Reading an antibody interface on a DUF6898 protein

The antibody Fv in this tutorial covers a patch of beta strands and neighbouring loops on a DUF6898 domain-containing protein from Alphaproteobacteria. The surface mixes hydrophobic side chains with acidic glutamates, and a helix lies at its edge.

The target sequence is: MAVGKGEYIIEFVPVGNSMKVSVFDTETLTEVSIVGPVKASRLDLQKTAIQKMHYVLEKNKAEKIRAAQREPNKKRGIIV

The starting antibody is: VH: QVQLQESGPGLVKPSETLSLTCTVSGFSVSDFHVHWVRQAPGKGLEWLGVIERNGNTRYNTPFTSRLTISVDTSKNQFSLKLSSVTAADTAVYYCARAKKNDWDHWGQGTLVTVSS VL: EIVLTQSPDFQSVTPKEKVTITCRASQSVDKSLHWYQQKPDQSPKLLIKHASTLQSGIPSRFSGSGSGTDFTLTINSLEAEDAATYYCQQSSNLPLTFGQGTKLEIK

Here is the predicted structure of the unmutated complex.
């Protein structure tokens, strides 16, 4: 993985036989979580959760761009 | 001018609720997270929790059952309530702001003593 | 929980000398480590953010280095007003944690 984790905050919460791993991006207020085995490597779970965060951030950015391109002025009723 | 100022009673009886206010100015409460930190006399710093700029809260594990952090955006005030206090909760309490993960402005702190 | 261990706990130092304070994390915090200065009866003040970035308004004699688990705060020519307690703090994992502090005094 080429992306560092320096801007994210990570939380590990055991839930029964599972580990919930949450990643918080305090800049965008985005939160993602994964669930894995409680005995799994915390580093591996963290890497997976950060990969999910990267995916979600890129997906949200791309969808915002596509939505703006489809109907740039429709909601506001702007007549140019 | 960014400013944070803690206020509240200096003395709280054991088993009661400690209630503090952090009044802020010079920045929008919707743009920054606000953290609470305490320092027992002669001791180090202990993170209590955060209220994120969207209103979500996160608490340090030992405090999850006793601690409530909230905000009143119309008054530019953050609040901390810590229930069922003991002498171990005697400390200087600080509020501090963050845009990302570095805390660039702190209040001056307010001493709370828990004593019979 | 990530434990931050500072070294030394206490140091008495001569003005104009170079001072080095270390912070070791119990697991990698990457560059999510910050340094604060606290003078007696004052609130902490941010010195260094993200391991090595000098906060605005902080004298250039302060610097930070490190990544992962080993971090250093350096004061390149100690001045009398630098007598204070210094704390490292990590923001990589909840709960957020501080080192135990390093107290500097002037001889």
């Amino acid at each position: 993985m080429a992306v560092g984790k320096g801007e994210y905050i990570i939380e590990f919460v055991p839930v029964g036989n599972s580990m919930k791993v949450s990643v918080f991006d305090t800049e965008t207020l985005t939160e993602v979580s994964i669930v894995g085995p409680v005995k799994a490597s915390r580093l591996d779970l963290q890497k997976t959760a950060i990969q999910k965060m990267h995916y979600v951030l890129e997906k949200n950015k791309a969808e915002k761009i596509r939505a703006a391109q489809r109907e740039p002025n429709k909601k506001r009723g702007i007549i140019v | 001018q960014v400013q944070l100022q803690e206020s509240g009673p200096g003395l709280v009886k054991p088993s009661e609720t400690l209630s503090l206010t952090c009044t802020v100015s010079g920045f929008s409460v919707s743009d920054f997270h606000v953290h609470w930190v305490r320092q027992a006399p002669g001791k180090g710093l202990e993170w209590l929790g955060v209220i994120e700029r969207n209103g979500n809260t996160r608490y340090n594990t030992p405090f999850t059952s006793r601690l409530t952090i909230s905000v009143d955006t119309s008054k530019n005030q953050f609040s901390l309530k810590l229930s069922s206090v003991t002498a171990a909760d005697t400390a200087v309490y600080y509020c501090a702001r963050a845009k990302k993960n570095d805390w660039d402005h702190w209040g001056q702190g307010t001493l709370v003593t828990v004593s019979s | 929980e990530i434990v931050l261990t500072q070294s030394p706990d206490f140091q008495s130092v001569t003005p104009k000398e170079k001072v080095t304070i270390t912070c070791r994390a119990s697991q990698s915090v990457d560059k999510s480590l910050h340094w604060y200065q606290q003078k007696p009866d004052q609130s902490p003040k941010l010195l260094i953010k993200h391991a090595s970035t000098l906060q605005s308004g902080i004298p250039s004699r302060f610097s930070g280095s490190g990544s992962g688990t080993d971090f250093t705060l350096t004061i390149n020519s100690l001045e009398a007003e630098d007598a204070a307690t210094y704390y490292c703090q990590q923001s990589s994992n909840l709960p957020l944690t501080f080192g135990q502090g390093t107290k500097l005094e002037i001889k």

Antibody residues carry H: for the heavy chain or L: for the light chain, and target residues have no prefix. Numbering is sequential along each chain and follows no antibody scheme. Every structure and every effect on binding described here comes from computation, and none has been measured. Each mutant makes one swap in the incumbent, the best design so far, and is compared with it.

Q: H:N54, in CDR-H2, rests against the target's L29. What does H:N54M do?

A: Predicted affinity decreases, and the starting design stays. The mutant cannot be placed on the target with confidence, so its contacts offer no explanation. Methionine seems a natural partner for leucine, but it may be too long for this spot.

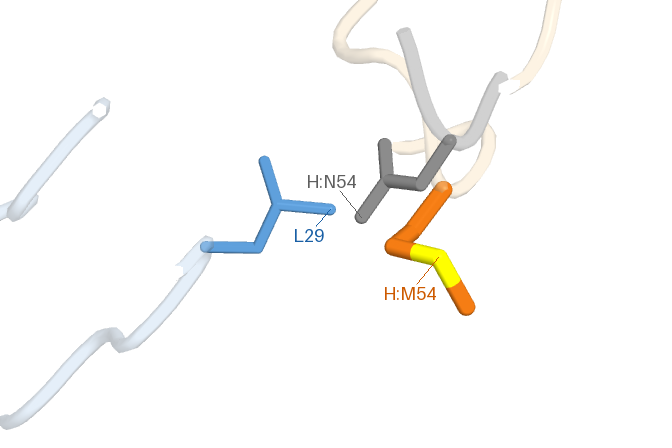
H:N54M beside target L29, with the old side chain in gray, the new one in orange and the target in blue. These views use one predicted model apiece and draw its polar contacts as dashes; the text counts only contacts that most of the models share.

Q: L:L94, in CDR-L3, lies against I9, E11 and F24, and its backbone hydrogen-bonds to the backbone of I10. How does L:L94D fare?

A: It comes out behind in the prediction, with no reliable model of the complex. The likely trouble is that aspartate removes hydrophobic cover from I9 and F24 while bringing a negative charge close to E11.

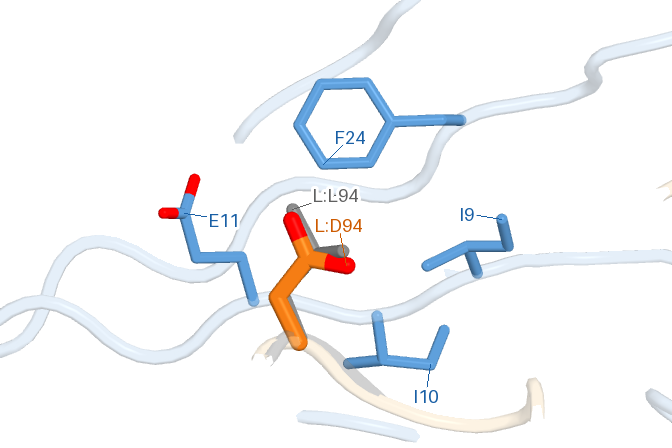
L:L94D laid onto the incumbent's pose, with target I9, I10, E11 and F24.

Q: H:K100, in CDR-H3, only grazes T26. What follows from H:K100P?

A: The result is a predicted loss, and the binding arrangement becomes uncertain. Proline restricts the backbone and also removes a positive charge near an acidic surface. Either change could be responsible.

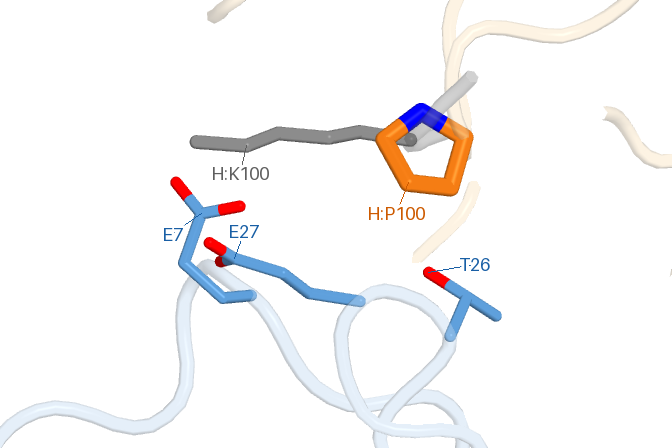
H:K100P laid onto the incumbent's pose, with target E7, T26 and E27.

Q: L:S28, in CDR-L1, makes no consistent contact with the target. What happens with L:S28N?

A: Predicted binding is reduced, and the model settles on no dependable pose. The contacts do not explain this, though an effect on the shape of the loop is possible.

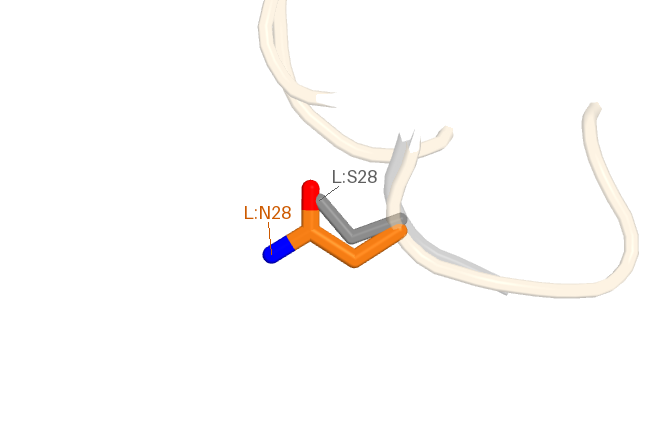
L:S28N laid onto the incumbent's pose, with no target residue close enough to draw.

Q: H:E52, in CDR-H2, just brushes L29. How does H:E52F compare?

A: Predicted affinity increases, and this mutant becomes the incumbent. The new ring sits against T26. Elsewhere, H:R58 gains a salt bridge with E11, while L:L94 loses touch with F24. The swap probably helps both by adding nonpolar contact and by withdrawing a negative charge from a site rich in glutamates.

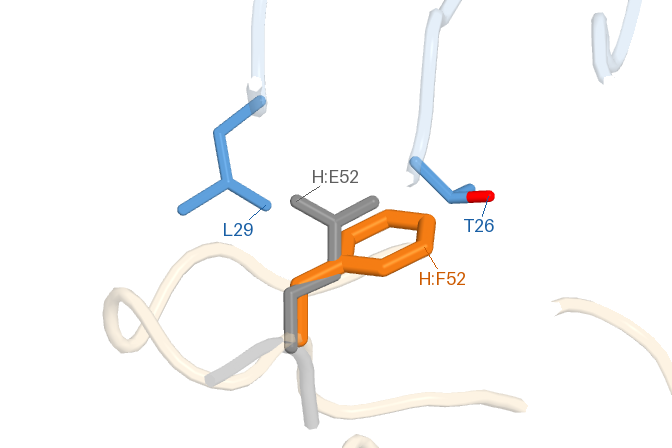
H:E52F with target T26 and L29.

Q: In this incumbent, H:K100 lightly touches E7, T26 and E27. What does H:K100L do?

A: It brings a large predicted loss, and no trustworthy pose emerges. Leucine and proline are very different residues, yet both come out behind here. Their shared lack of charge suggests that lysine contributes by attracting E7 and E27, which it can do with little direct contact.

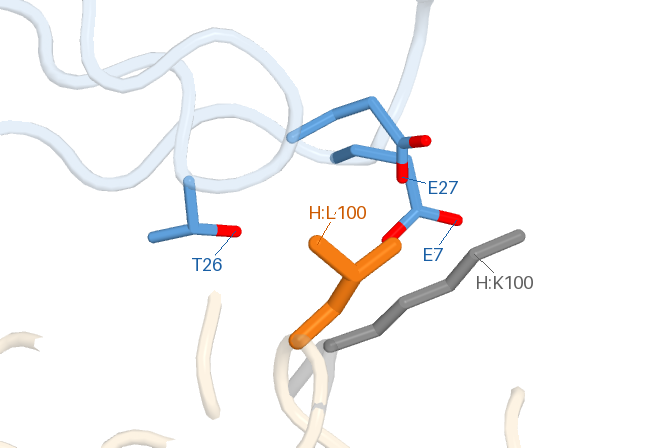
H:K100L laid onto the incumbent's pose, with target E7, T26 and E27.

Q: L:S92, in CDR-L3, shares a backbone-to-backbone hydrogen bond with I10. What comes of L:S92V?

A: Predicted binding is essentially unchanged, so the incumbent stays. Valine keeps the backbone bond but adds no contact of its own. In the heavy chain, H:F52 moves from T26 to I9 and F24, and H:K100 meets E27, while H:R58 leaves F24 and H:N101 loses its bond to the E7 backbone. These shifts may roughly cancel.

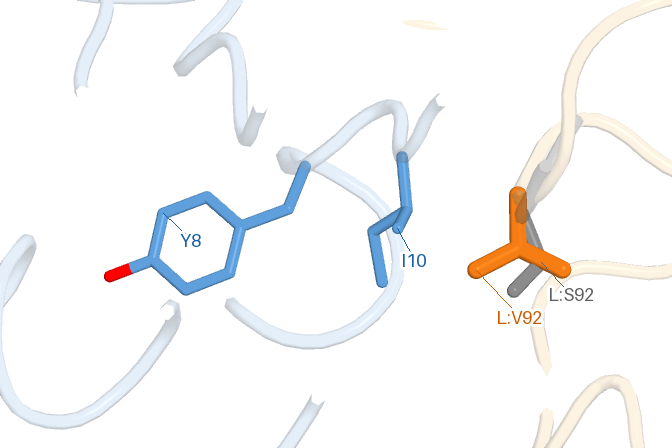
L:S92V with target Y8 and I10.

Q: Starting again from serine and its backbone bond to I10, what about L:S92L?

A: This is a large predicted gain, and the swap is carried forward alongside H:E52F. Leucine keeps the bond and also lays its side chain against I10. H:F52 trades T26 for I9, H:K100 reaches E27, and the backbone of H:N101 gains a hydrogen bond to E7. Leucine extends one carbon farther than valine, and that reach plausibly lets it cover a hydrophobic residue that the shorter side chains miss.

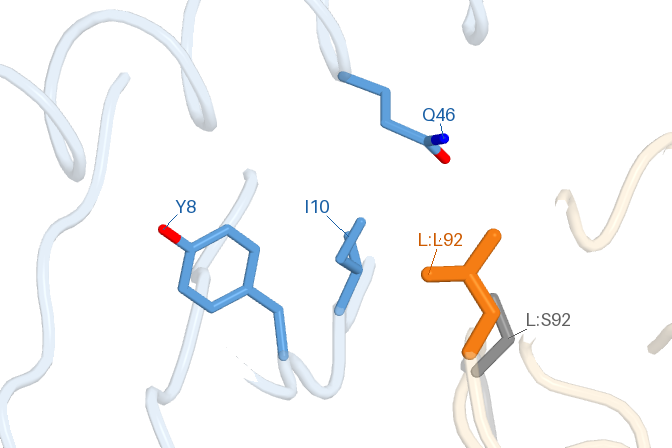
L:S92L with target Y8, I10 and Q46.

Q: H:R53, in CDR-H2, hydrogen-bonds to the backbone of E27 and leans on L29. How does H:R53H fare?

A: The mutant comes out behind in the prediction. Histidine still touches L29 but makes no bond to E27. CDR-H3 also loosens: H:K100 leaves E27, and H:N101 loses hydrogen bonds to E7 and T26. The cost may lie in this wider disturbance, with the small polar ring offering little in return.

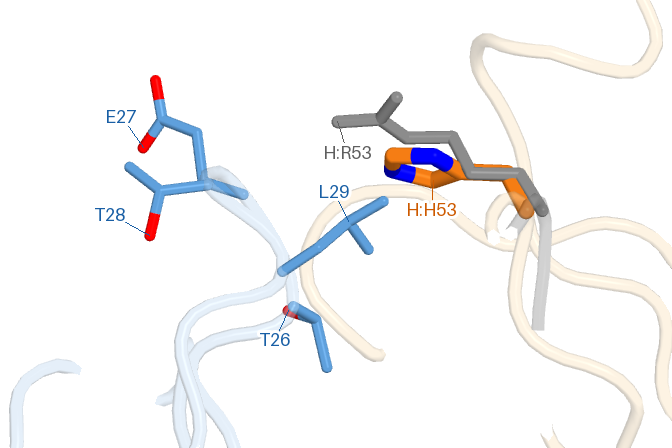
H:R53H with target T26, E27, T28 and L29.

Q: L:L92 now holds I10 through both backbone and side chain. What happens with L:L92Q?

A: Predicted affinity decreases sharply, so leucine stays. The backbone bond survives, but the side-chain contact with I10 disappears, and L:H50 in CDR-L2 no longer rests against E7. Serine, valine, leucine and glutamine all make the backbone bond, so leucine's advantage appears to come from being both long enough and nonpolar.

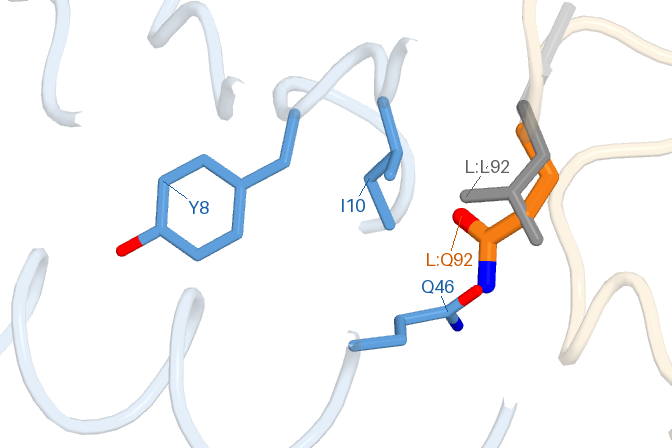
L:L92Q with target Y8, I10 and Q46.

Q: Its CDR-L3 neighbour L:S91 makes only glancing contact with Y8 and I9. What does L:S91D do?

A: Predicted binding is greatly reduced. Aspartate touches the same residues just as lightly, and L:H50 loses a hydrogen bond to E7. A carboxylate held close to the backbone may be poorly accommodated here and may unsettle the region around E7, although the contacts only partly account for so large an effect.

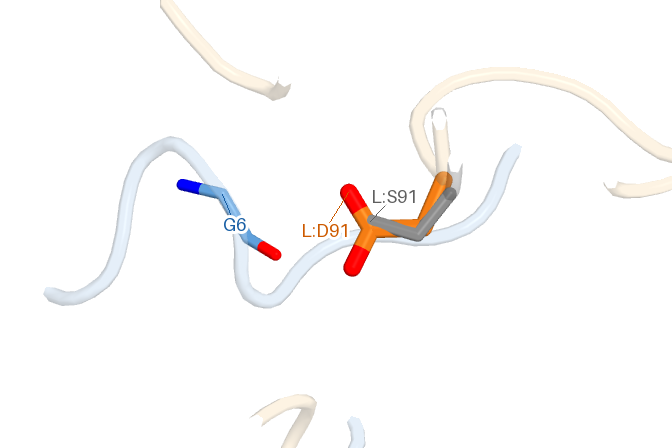
L:S91D with target G6.

Q: L:N93, also in CDR-L3, hydrogen-bonds to Q46 on the target's helix. How does L:N93I compare?

A: It comes out ahead in the prediction and joins H:E52F and L:S92L in the incumbent. Isoleucine gives up the bond to Q46 and settles against F12. Water can readily replace an exposed hydrogen bond, so covering an aromatic ring is probably worth more here.

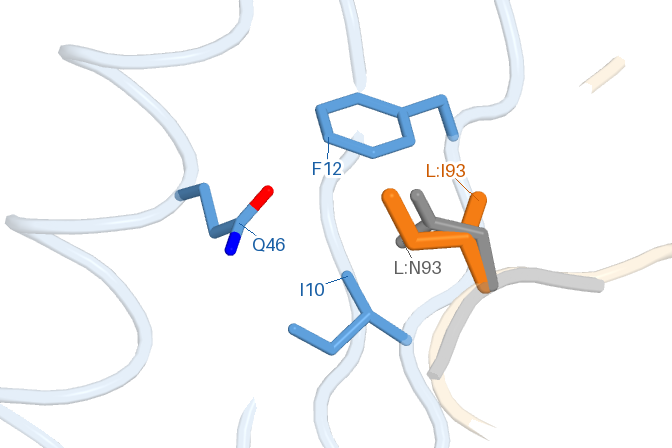
L:N93I with target I10, F12 and Q46.

Q: H:N101, in CDR-H3, touches E7, bonds to it through its own backbone, and also hydrogen-bonds to T26. What follows from H:N101L?

A: Predicted affinity holds about level, and asparagine is retained. Leucine loses the hydrogen bonds but lies against E7 and I9, while H:K100 gains contact with T26. The added nonpolar contact seems to compensate for the lost polar ones.

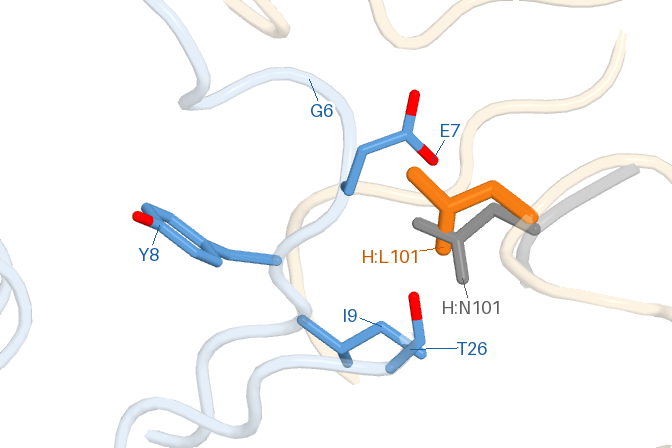
H:N101L with target G6, E7, Y8, I9 and T26.

Q: H:K99, in the same loop, only skims T26. What comes of H:K99T?

A: There is no clear predicted gain or loss, and the incumbent stands. Threonine has no lasting contact with the target. Unlike its neighbour H:K100, this lysine appears to add little, perhaps because its charge is less well placed relative to the glutamates.

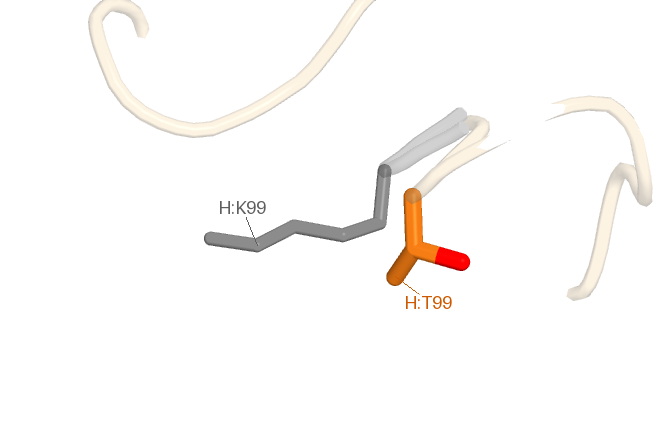
H:K99T, with no target residue close enough to draw.

Q: H:D102, in CDR-H3, holds its negative charge close to that of E7. What does H:D102N do?

A: Predicted binding is about the same, so the swap is not kept. Asparagine removes the pairing of like charges but forms no stable contact in its place. The repulsion may be mild to begin with, perhaps softened by water or by the nearby lysines of the loop.

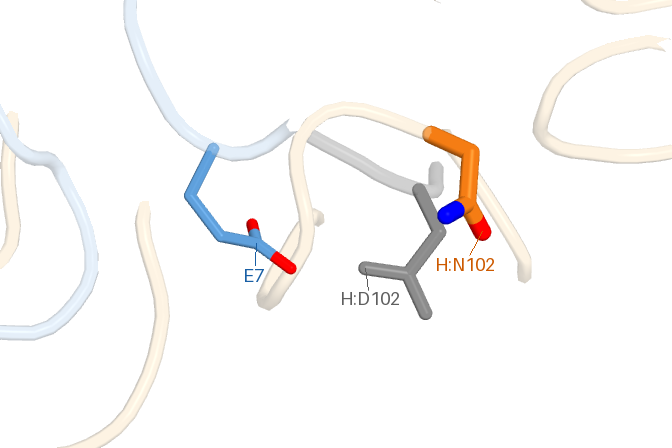
H:D102N with target E7.

Q: L:S91 still only brushes Y8 and I9. How does L:S91E fare?

A: It comes out level in the prediction, and serine stays. Glutamate makes fuller contact with I9. Negative charge alone is therefore unlikely to explain the aspartate result, and the longer side chain may carry its carboxylate to a more tolerable spot. The comparison is imperfect, because this mutant also contains L:N93I.

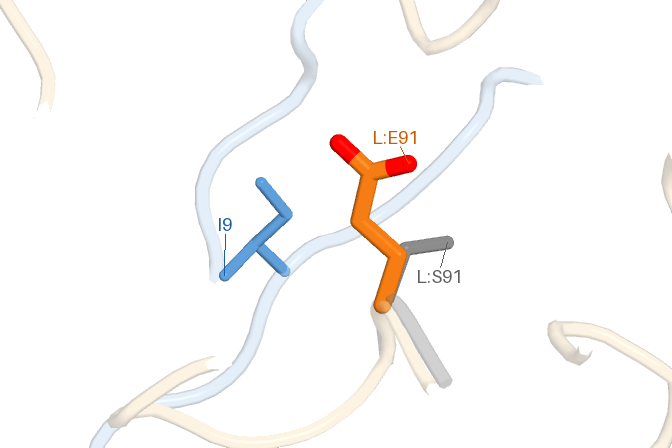
L:S91E with target I9.

Q: Back in CDR-H2, H:N54 continues to rest on L29. What happens with H:N54G?

A: Predicted affinity hardly moves, and the incumbent remains. Glycine keeps only a faint touch on L29, which suggests that the asparagine contact is worth little. Together with methionine, tested in the starting design, this hints that the position accepts trimming more readily than extra length.

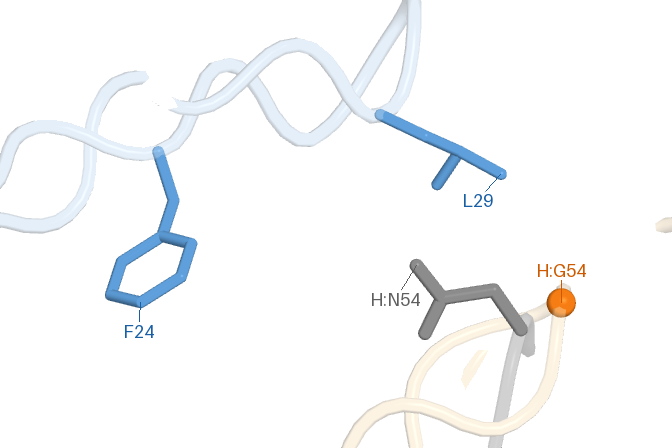
H:N54G with target F24 and L29.

Q: H:R53 still bonds to the E27 backbone and lies against L29. What does H:R53F do?

A: Predicted binding is effectively unchanged, and arginine is kept. Phenylalanine loses the bond to E27 but stays on L29, which H:F52 and the CDR-H1 residue H:H33 now touch as well. The hydrogen bond thus seems replaceable when a nonpolar cluster forms around L29, something histidine does not bring about in the earlier incumbent.

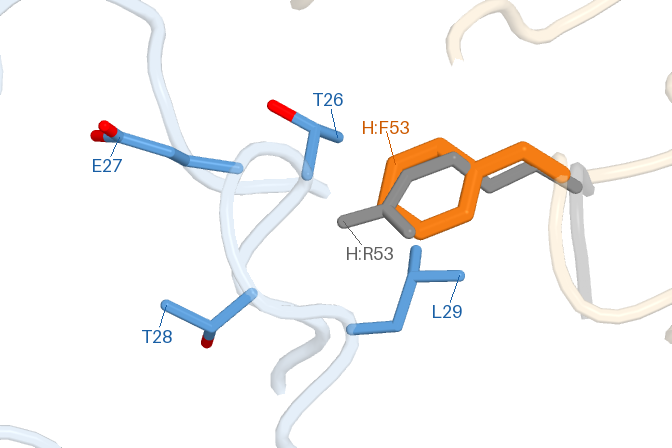
H:R53F with target T26, E27, T28 and L29.

The best design of the series carries H:E52F, L:S92L and L:N93I. It comes out far ahead of the starting antibody in the prediction, and its interface is modelled with confidence.

Its sequence is: VH: QVQLQESGPGLVKPSETLSLTCTVSGFSVSDFHVHWVRQAPGKGLEWLGVIFRNGNTRYNTPFTSRLTISVDTSKNQFSLKLSSVTAADTAVYYCARAKKNDWDHWGQGTLVTVSS VL: EIVLTQSPDFQSVTPKEKVTITCRASQSVDKSLHWYQQKPDQSPKLLIKHASTLQSGIPSRFSGSGSGTDFTLTINSLEAEDAATYYCQQSLILPLTFGQGTKLEIK

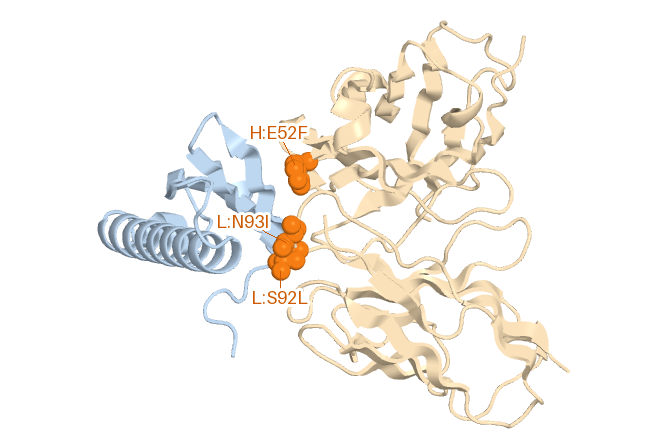
The whole final complex, with the target in pale blue, the antibody in pale orange and the side chains that differ from the start as orange spheres.

Against this target, the predictions favor a hydrophobic CDR-L3 laid along the strand from I9 to F12. L:L92 and L:L94 both hydrogen-bond to the I10 backbone, while the side chains of L:L92, L:I93 and L:L94 cover I10, F12 and I9 respectively. Position L:92 does best with a nonpolar residue of leucine's reach. In the heavy chain, an aromatic ring at H:52 is preferred to glutamate and adds to the cover on I9.

Around that core, the predictions favor well-placed positive charge. In the final model H:K100 forms a salt bridge with E7 and touches E27. H:R58 pairs with E11 and E31, and H:H33 and L:H50 hydrogen-bond to the T26 backbone and to E7 respectively, although no swap tests those residues. There is more latitude elsewhere: H:53 accepts arginine or phenylalanine, H:101 accepts asparagine or leucine, and H:N54G, H:K99T, H:D102N and L:S91E each make little predicted difference.

The predictions argue against aspartate at L:91 or L:94, glutamine at L:92, histidine at H:53, methionine at H:54 and, for unclear reasons, asparagine at L:28. They also argue against replacing H:K100 with proline or leucine, even in models where that lysine hardly touches the target.